Biochemist: The target is sporulation protein YabP from Bacillota, possibly just one domain of it: MADEHMPHKLCLNERRQLTMTGVTEVVSFDDTAVVLQTSLGTLIVQGKELQLKTLSLEGGQVEVDGSVSALAYEEPRQAAGWKRRLFG

The starting minibinder is: SIYRAKILSKEEEEEFISILREALELAEKNAENEDFRELAEIIGEALKDIENGIFSSLIRGYLISQIVYRAKKYPELRKYRDQLKKVVN

Co-folded model of the target and the binder:
């Protein structure tokens, strides 16, 4: 069944299993960082021994396994504001 | 990095798929080992999606991650890891 809205949710279990929906692209990864494009922005996952464990195209479902140390969203490009950093 | 998304040419897509078919054959020949049996199932299902026109950076990244992870333990997969990384980086 198609997911027309691509809702984005995530759940982190024991800092070892990160499951999420609404993932639209894998931007890059290695074993210490996974960068994913989601319907609500770019998500950066930092850690150790990271891997993309499972994938379901329905709803953009992705599981990242490994040792997770940080999760950070990068603001959408026009909202991220390199202009703000130059002058506030 | 192990993977970075890029737009693949038609030739690069065909090369990616060719490497997957070789890795699938290896995995099927070693399917008594659960790690290879699982890999064969993953690649086999992905190739069906690709036949249906579904071949995105999401699928490509997932497949590379599955091969890279197993290549840590199984040297016979390292050539496919290296070949795929060359196509997508």
């Amino acid at each position: 069944m198609a997911d027309e809205h691509m809702p984005h949710k995530l759940c982190l279990n024991e800092r070892r299993q990160l499951t999420m929906t609404g993932v639209t692209e894998v931007v890059s990864f290695d074993d210490t960082a996974v960068v994913l494009q989601t319907s609500l922005g770019t998500l950066i996952v930092q850690g150790k021994e990271l891997q993309l464990k499972t994938l379901s195209l329905e709803g953009g479902q992705v599981e990242v396994d490994g040792s997770v140390s940080a999760l950070a969203y990068e603001e959408p490009r026009q909202a991220a504001g390199w202009k703000r950093r130059l002058f506030g | 990095s192990i993977y970075r998304a890029k737009i693949l040419s038609k030739e690069e897509e065909e090369e990616f798929i060719s490497i997957l078919r070789e890795a699938l054959e290896l995995a099927e020949k070693n399917a008594e080992n659960e790690d290879f049996r699982e890999l064969a199932e993953i690649i086999g299902e992905a190739l069906k999606d690709i036949e249906n026109g579904i071949f995105s950076s999401l699928i490509r990244g997932y497949l590379i991650s599955q091969i890279v992870y197993r290549a840590k333990k199984y040297p016979e997969l390292r050539k496919y890891r290296d070949q795929l990384k060359k196509v997508v980086n």

Structural biologist: Every structure and binding effect here is inferred by computation, not observed in an experiment.

Biochemist: With the starting design as the reference, what does Y3→A do in the binder's N-terminal loop?

Structural biologist: It is predicted to be deleterious. Y3 lies against the target's V26 and F29 and forms a backbone hydrogen bond with F29, whereas alanine only grazes V27. The binder shifts, picking up contacts around target residues V23 to E25, but its I2 loses hold of F29 and D30. The ring probably helps keep this loop in place.

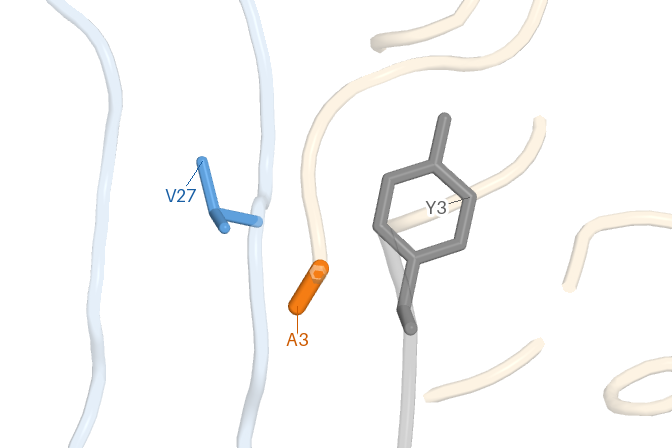
Y3→A near target V27, with the old binder laid onto the new pose; in the close-ups the old side chain is gray, the new one orange and the target's residues blue. The close-ups each come from a single predicted structure, whose polar contacts are dashed; only those that persist from model to model count as bonds in the text.

Biochemist: What about Y62→F, in the binder's third helix?

Structural biologist: That is predicted to be neutral, so tyrosine stays. Phenylalanine keeps the contacts with the target's T54 and L55 and also meets L52. The hydroxyl seems dispensable.

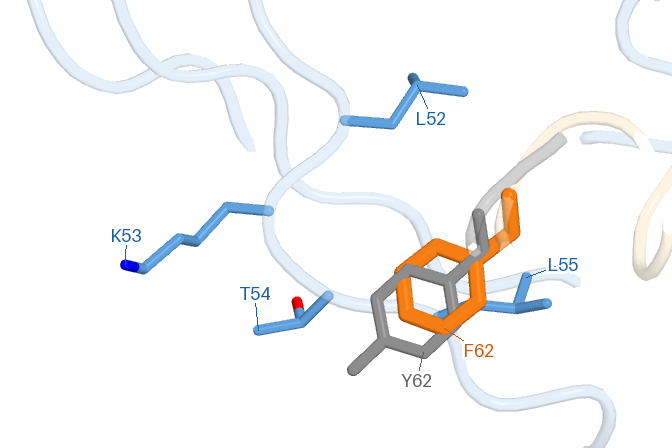
Y62→F with target L52, K53, T54 and L55.

Biochemist: And I54→W, in the loop before that helix?

Structural biologist: This mutant comes out far behind in the prediction. Isoleucine only brushes the target's L57, while tryptophan rests on it, and the binder's D49 now touches it too. Those added contacts don't explain the loss, though the bulky ring may strain the loop.

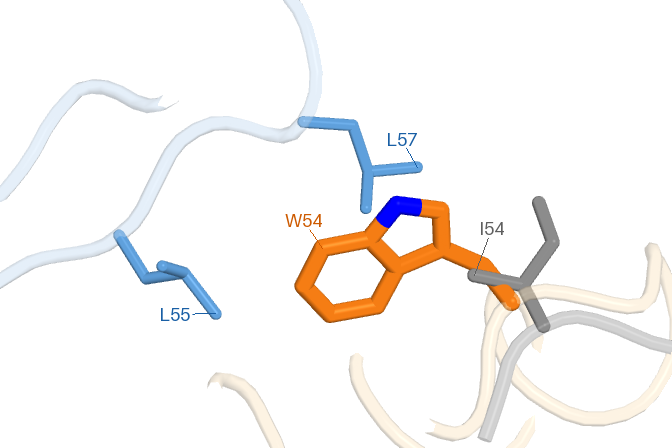
I54→W with target L55 and L57.

Biochemist: How does R4→F fare in the N-terminal loop?

Structural biologist: It is much less likely to bind, by the model. R4 lies along the target's S28, and with phenylalanine no reliable arrangement of the complex emerges. A flexible, charged side chain may suit that polar spot better than a rigid, oily ring.

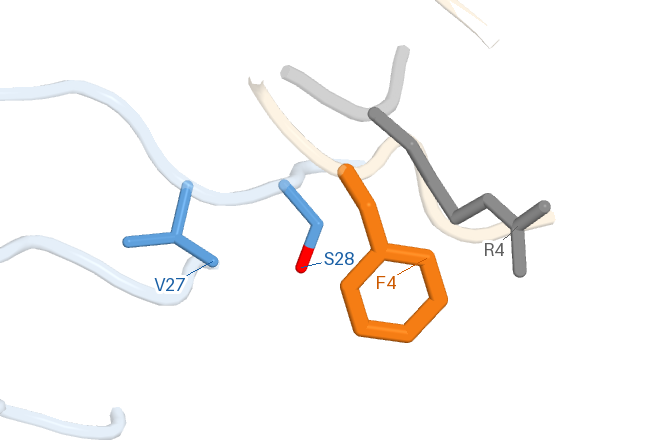
R4→F with target V27 and S28.

Biochemist: What happens with Y69→M in the third helix?

Structural biologist: The mutant is predicted to bind far more weakly. Both residues touch the target's Q51, so the contacts alone give no reason. Perhaps a flat ring covers the glutamine's amide better than a thin, flexible chain can.

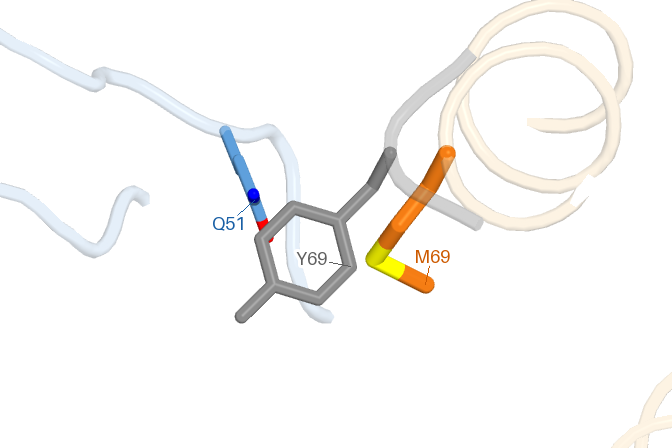
Y69→M with target Q51.

Biochemist: And I59→H, nearer the start of that helix?

Structural biologist: The prediction puts it behind the reference. Histidine meets the target's L57 just as isoleucine does, but a polar ring is presumably a poorer partner for leucine than a branched hydrocarbon.

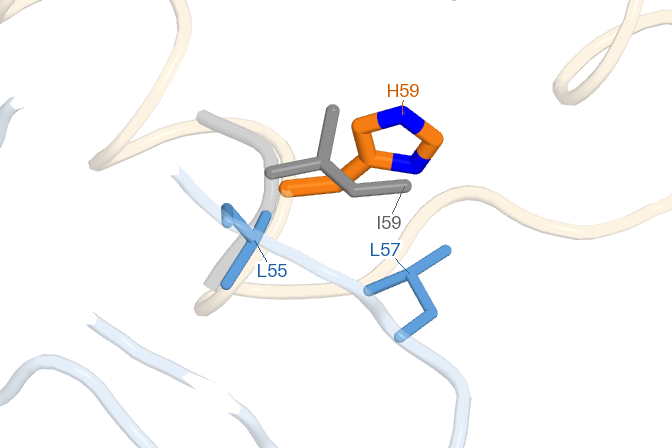
I59→H with target L55 and L57.

Biochemist: Back at binder position 62, what does Y62→I do?

Structural biologist: It is predicted to weaken binding. Isoleucine touches the target's K53 and T54 but gives up L55. The binder's L58 also loses L55, and its Q66 loses a hydrogen bond to the target's K53 backbone. Since phenylalanine is tolerated, the site seems to need an aromatic ring's reach and shape, beyond simple hydrophobicity.

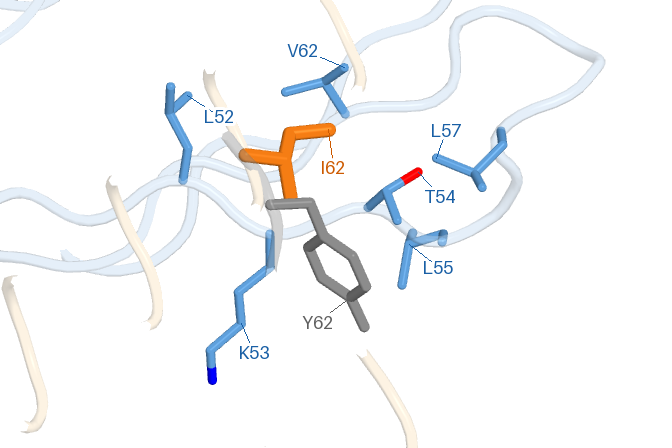
Y62→I with the target's L52 to L55, L57 and V62.

Biochemist: What about S1→G, at the binder's very tip?

Structural biologist: By the model, that mutant is less likely to bind. Serine and glycine both make only glancing contact with the target's F29 and D30, which leaves the drop unexplained.

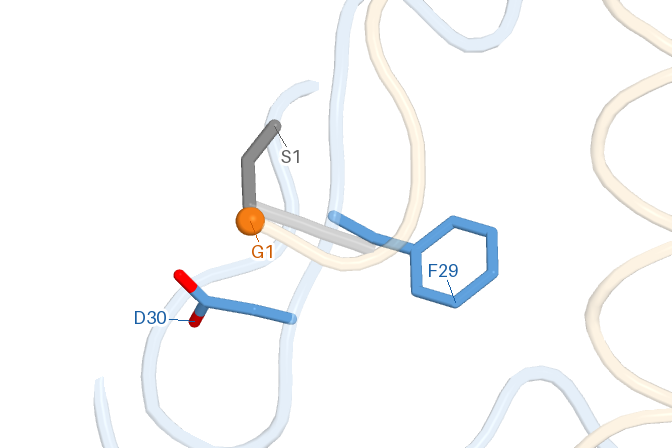
S1→G with target F29 and D30.

Biochemist: How does A46→M do in the second helix?

Structural biologist: It comes out ahead in the prediction and becomes the reference. Alanine has no consistent contact with the target, while methionine just reaches L55. So light a touch is a thin explanation; the longer chain may also fill space behind the binding face.

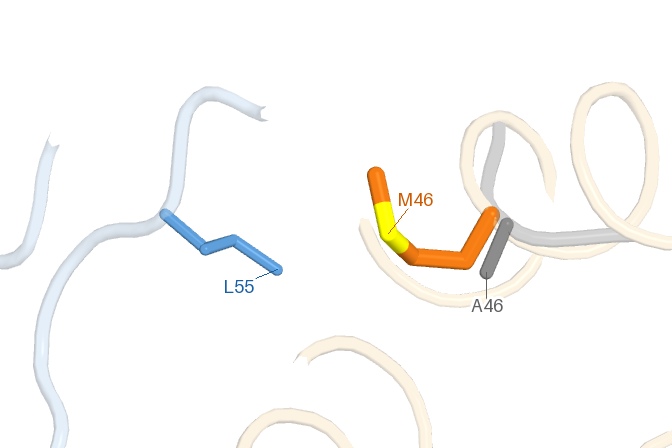
A46→M with target L55.

Biochemist: Suppose A5→G in the N-terminal loop comes with L58→F and Y62→I in the third helix?

Structural biologist: Together they are predicted to be strongly deleterious. In the reference, A5 sits against the target's V27 and pairs with its backbone, L58 meets L55, and Y62 covers L52, T54 and L55. The mutant has no dependable binding mode. Y62→I is already unfavorable alone, but the blame can't be divided among these edits.

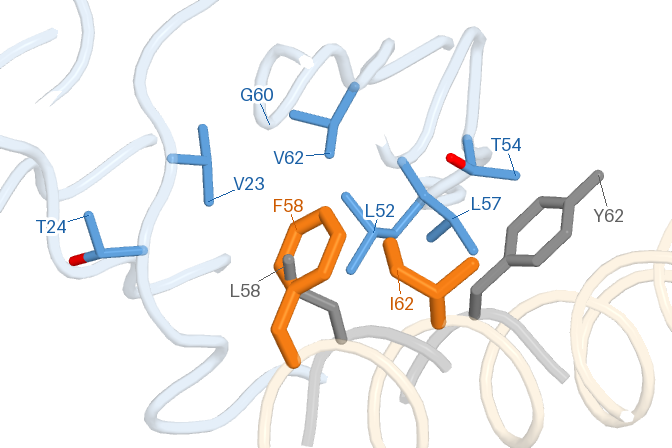
L58→F and Y62→I with target residues including V23, T24, L52, T54 and L57.

Biochemist: And I2→K in the N-terminal loop?

Structural biologist: Weaker binding is predicted. Lysine stays beside the target's D30 but loses isoleucine's packing and backbone hydrogen bond with F29. The binder's S57 and S65 also lose hydrogen bonds to the target backbone at V26 and L52. New contacts, binder S57 with target E25 and binder I64 with target F29, apparently don't compensate, nor does placing a positive charge near aspartate.

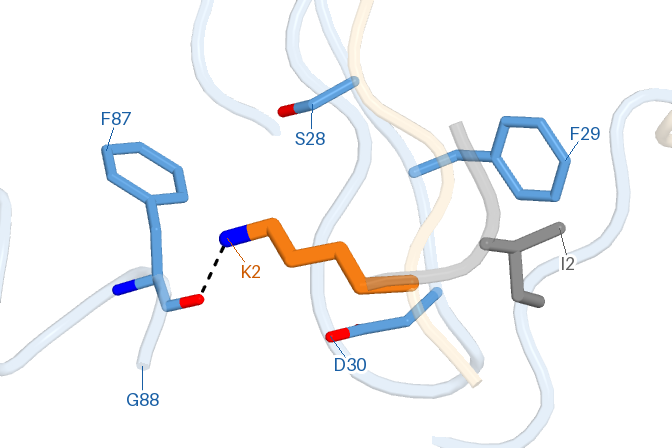
I2→K with target residues including S28, F29 and D30, the old binder laid onto the new pose.

Biochemist: What does Q66→R do in the third helix?

Structural biologist: It is predicted to be beneficial, and it joins M46 in the reference. Glutamine hydrogen-bonds to the target backbone at L52 and K53. Arginine keeps the L52 bond, lies along K53 and adds a hydrogen bond to Q51. Its length and multiple donor groups probably help it span this stretch of strand.

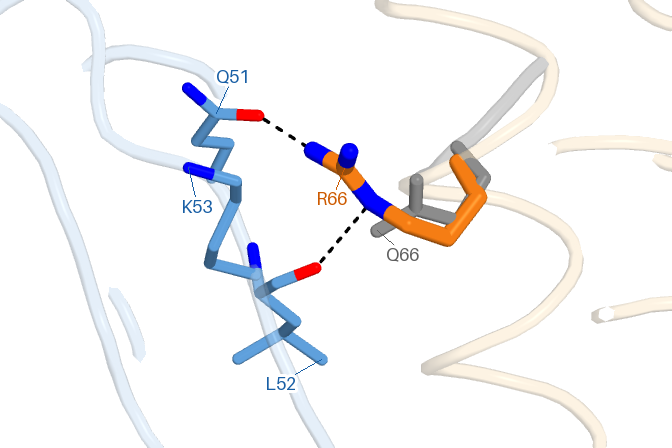
Q66→R with target Q51, L52 and K53.

Biochemist: With M46 and R66 in place, how does Y62→F fare?

Structural biologist: It again comes out level in the prediction, and the reference is unchanged. Either ring covers the target's L52, T54 and L55.

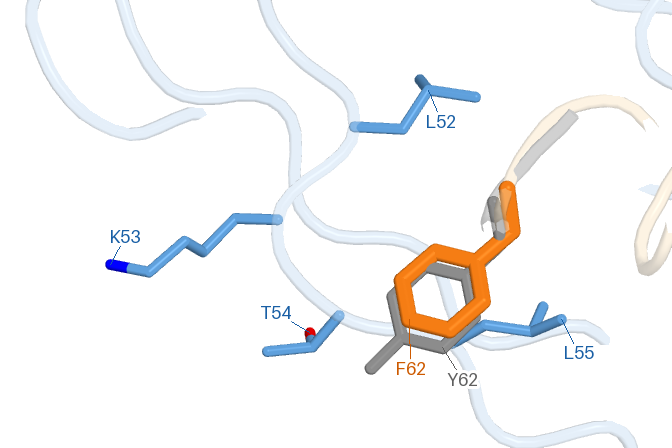
Y62→F with the target's L52 to L55.

Biochemist: What about I59→M in the same helix?

Structural biologist: This one is less likely to bind, by the model. Methionine still meets the target's L57, and binder A5 gains contact with E25. However, the binder's D49 leaves target L57, its L58 leaves T24, and its S57 loses a hydrogen bond to the V26 backbone. With histidine also unfavorable, isoleucine's compact, branched shape seems to matter.

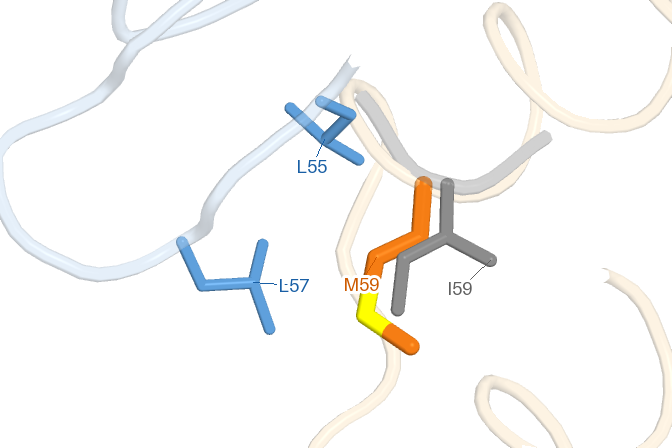
I59→M with target L55 and L57.

Biochemist: And Y3→M in the N-terminal loop, with S57→L and Y69→H in the third helix?

Structural biologist: The mutant falls far behind in the prediction, with no trustworthy placement on the target. It replaces the rings that meet the target's V26, F29 and Q51, as well as the serine that hydrogen-bonds to the V26 backbone. Leucine's side chain cannot make that bond, but any of the edits could be responsible.

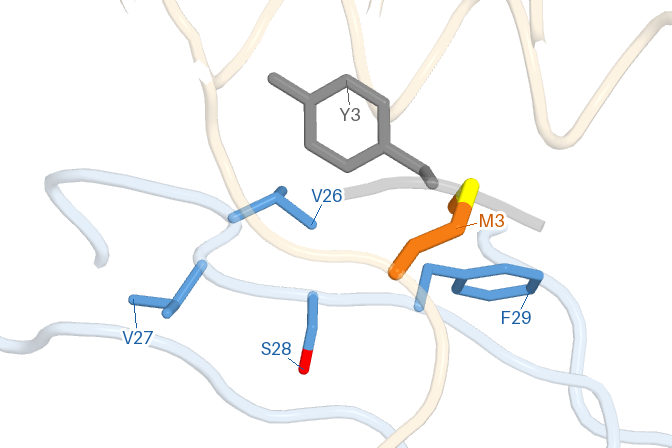
Y3→M with target V26, V27, S28 and F29.

Biochemist: What of D49→Y in the second helix, with G61→M and Y62→F in the third?

Structural biologist: This mutant is predicted to bind more tightly, and all three edits enter the reference. Tyrosine offers the target's L57 a ring in place of an acid. G61 hardly reaches the target's F29 and L52, whereas methionine settles against V26 and F29, and F62 keeps the old contacts. The binder's I64 now meets F29 too, while its I2 moves from F29 and D30 to S28. Because Y62→F is neutral alone, the gain probably comes from better hydrophobic packing by Y49, M61 or both.

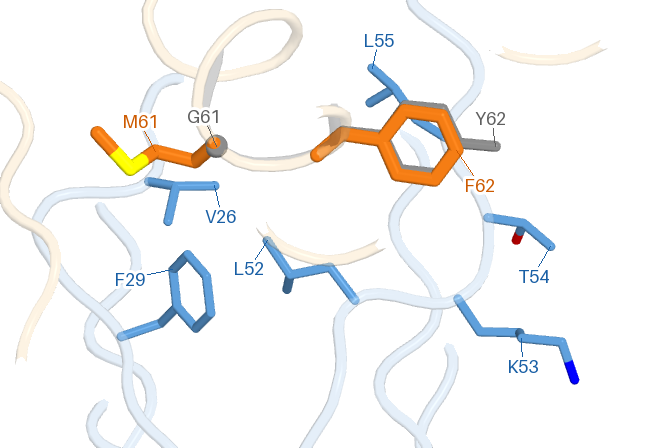
G61→M and Y62→F with target V26, F29 and L52 to L55.

Biochemist: From there, what does I2→T do in the N-terminal loop?

Structural biologist: The predicted effect is neutral, so isoleucine stays. Threonine trades packing on the target's S28 for a hydrogen bond to D30, apparently an even exchange.

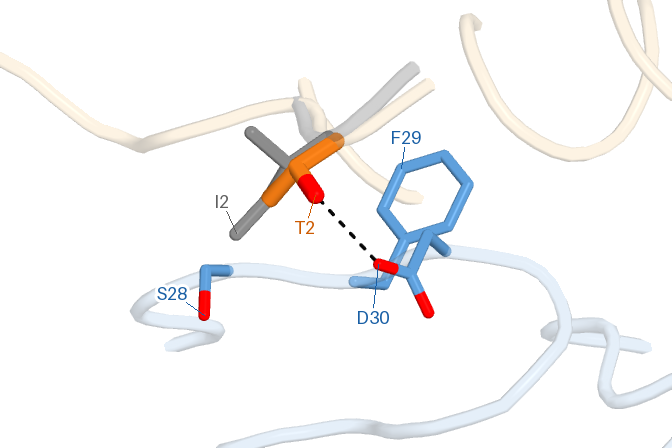
I2→T with target S28, F29 and D30.

Biochemist: And A5→S, in the same loop?

Structural biologist: It is about as likely to bind as the reference, by the model, and isn't kept. Serine preserves the packing and backbone pairing with the target's V27 and adds a hydrogen bond to E25, while binder M61 gains contact with S28. The new bond may do little more than replace bonds to water.

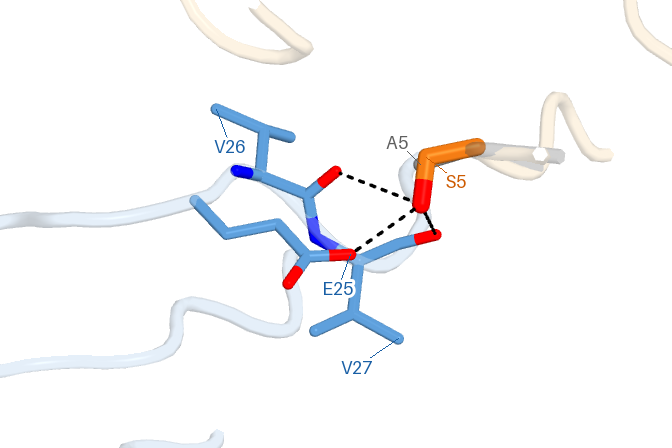
A5→S with target E25, V26 and V27.

Biochemist: How about Y3→M and S56→L, both in loops, with F62→K in the third helix?

Structural biologist: That combination is predicted to be highly deleterious, and no convincing complex forms. S56 has no stable contact with the target, but Y3 holds the target's F29, and F62 covers L52, T54 and L55. Losing both rings and putting a charge among leucines are plausible causes, though no edit is isolated.

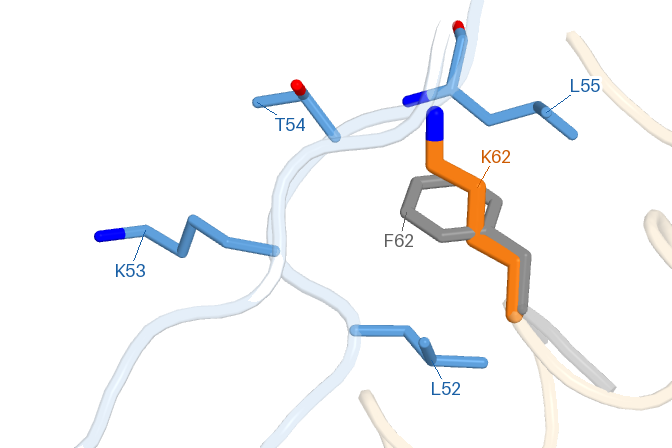
F62→K with target L52 to L55, the mutant laid onto the earlier design's pose.

Biochemist: Which design is best overall?

Structural biologist: The one carrying A46→M, D49→Y, G61→M, Y62→F and Q66→R. It comes out far ahead of the start in the prediction, with a confidently modelled interface.

Its sequence is: SIYRAKILSKEEEEEFISILREALELAEKNAENEDFRELAEIIGEMLKYIENGIFSSLIRMFLISRIVYRAKKYPELRKYRDQLKKVVN

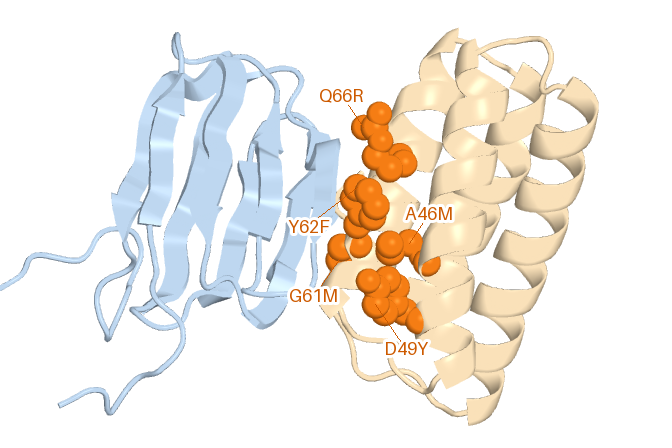
The whole final complex, with the target pale blue, the binder pale orange and the side chains that differ from the start as orange spheres.

Biochemist: So what does this target want from a binder?

Structural biologist: The predictions favor gripping two stretches of its strands. Along the target's V26 to F29, the binder pairs its backbone through Y3 and A5, with tyrosine at position 3, arginine at 4 and a small residue, alanine or serine, at 5. Binder S57 adds a hydrogen bond to the V26 backbone, while M61 and I64 give F29 hydrophobic cover.

Along the target's Q51 to L55 and on to L57, the binder's third helix does most of the work. The predictions favor isoleucine at 59 and an aromatic ring at 62, with L58 packing alongside. At the polar end they favor arginine at 66 and tyrosine at 69, with S65 also bonding to the target's L52 backbone. From the second helix, methionine at 46 is favored, and tyrosine at 49 may help.

They argue against removing the rings at binder positions 3, 62 and 69, or replacing I59 with histidine or methionine. They also disfavor glycine at 1, lysine at 2, phenylalanine at 4 and tryptophan at 54. An extra contact alone does not ensure tighter predicted binding, so favor side chains that fill gaps while preserving the hydrogen bonds along both stretches.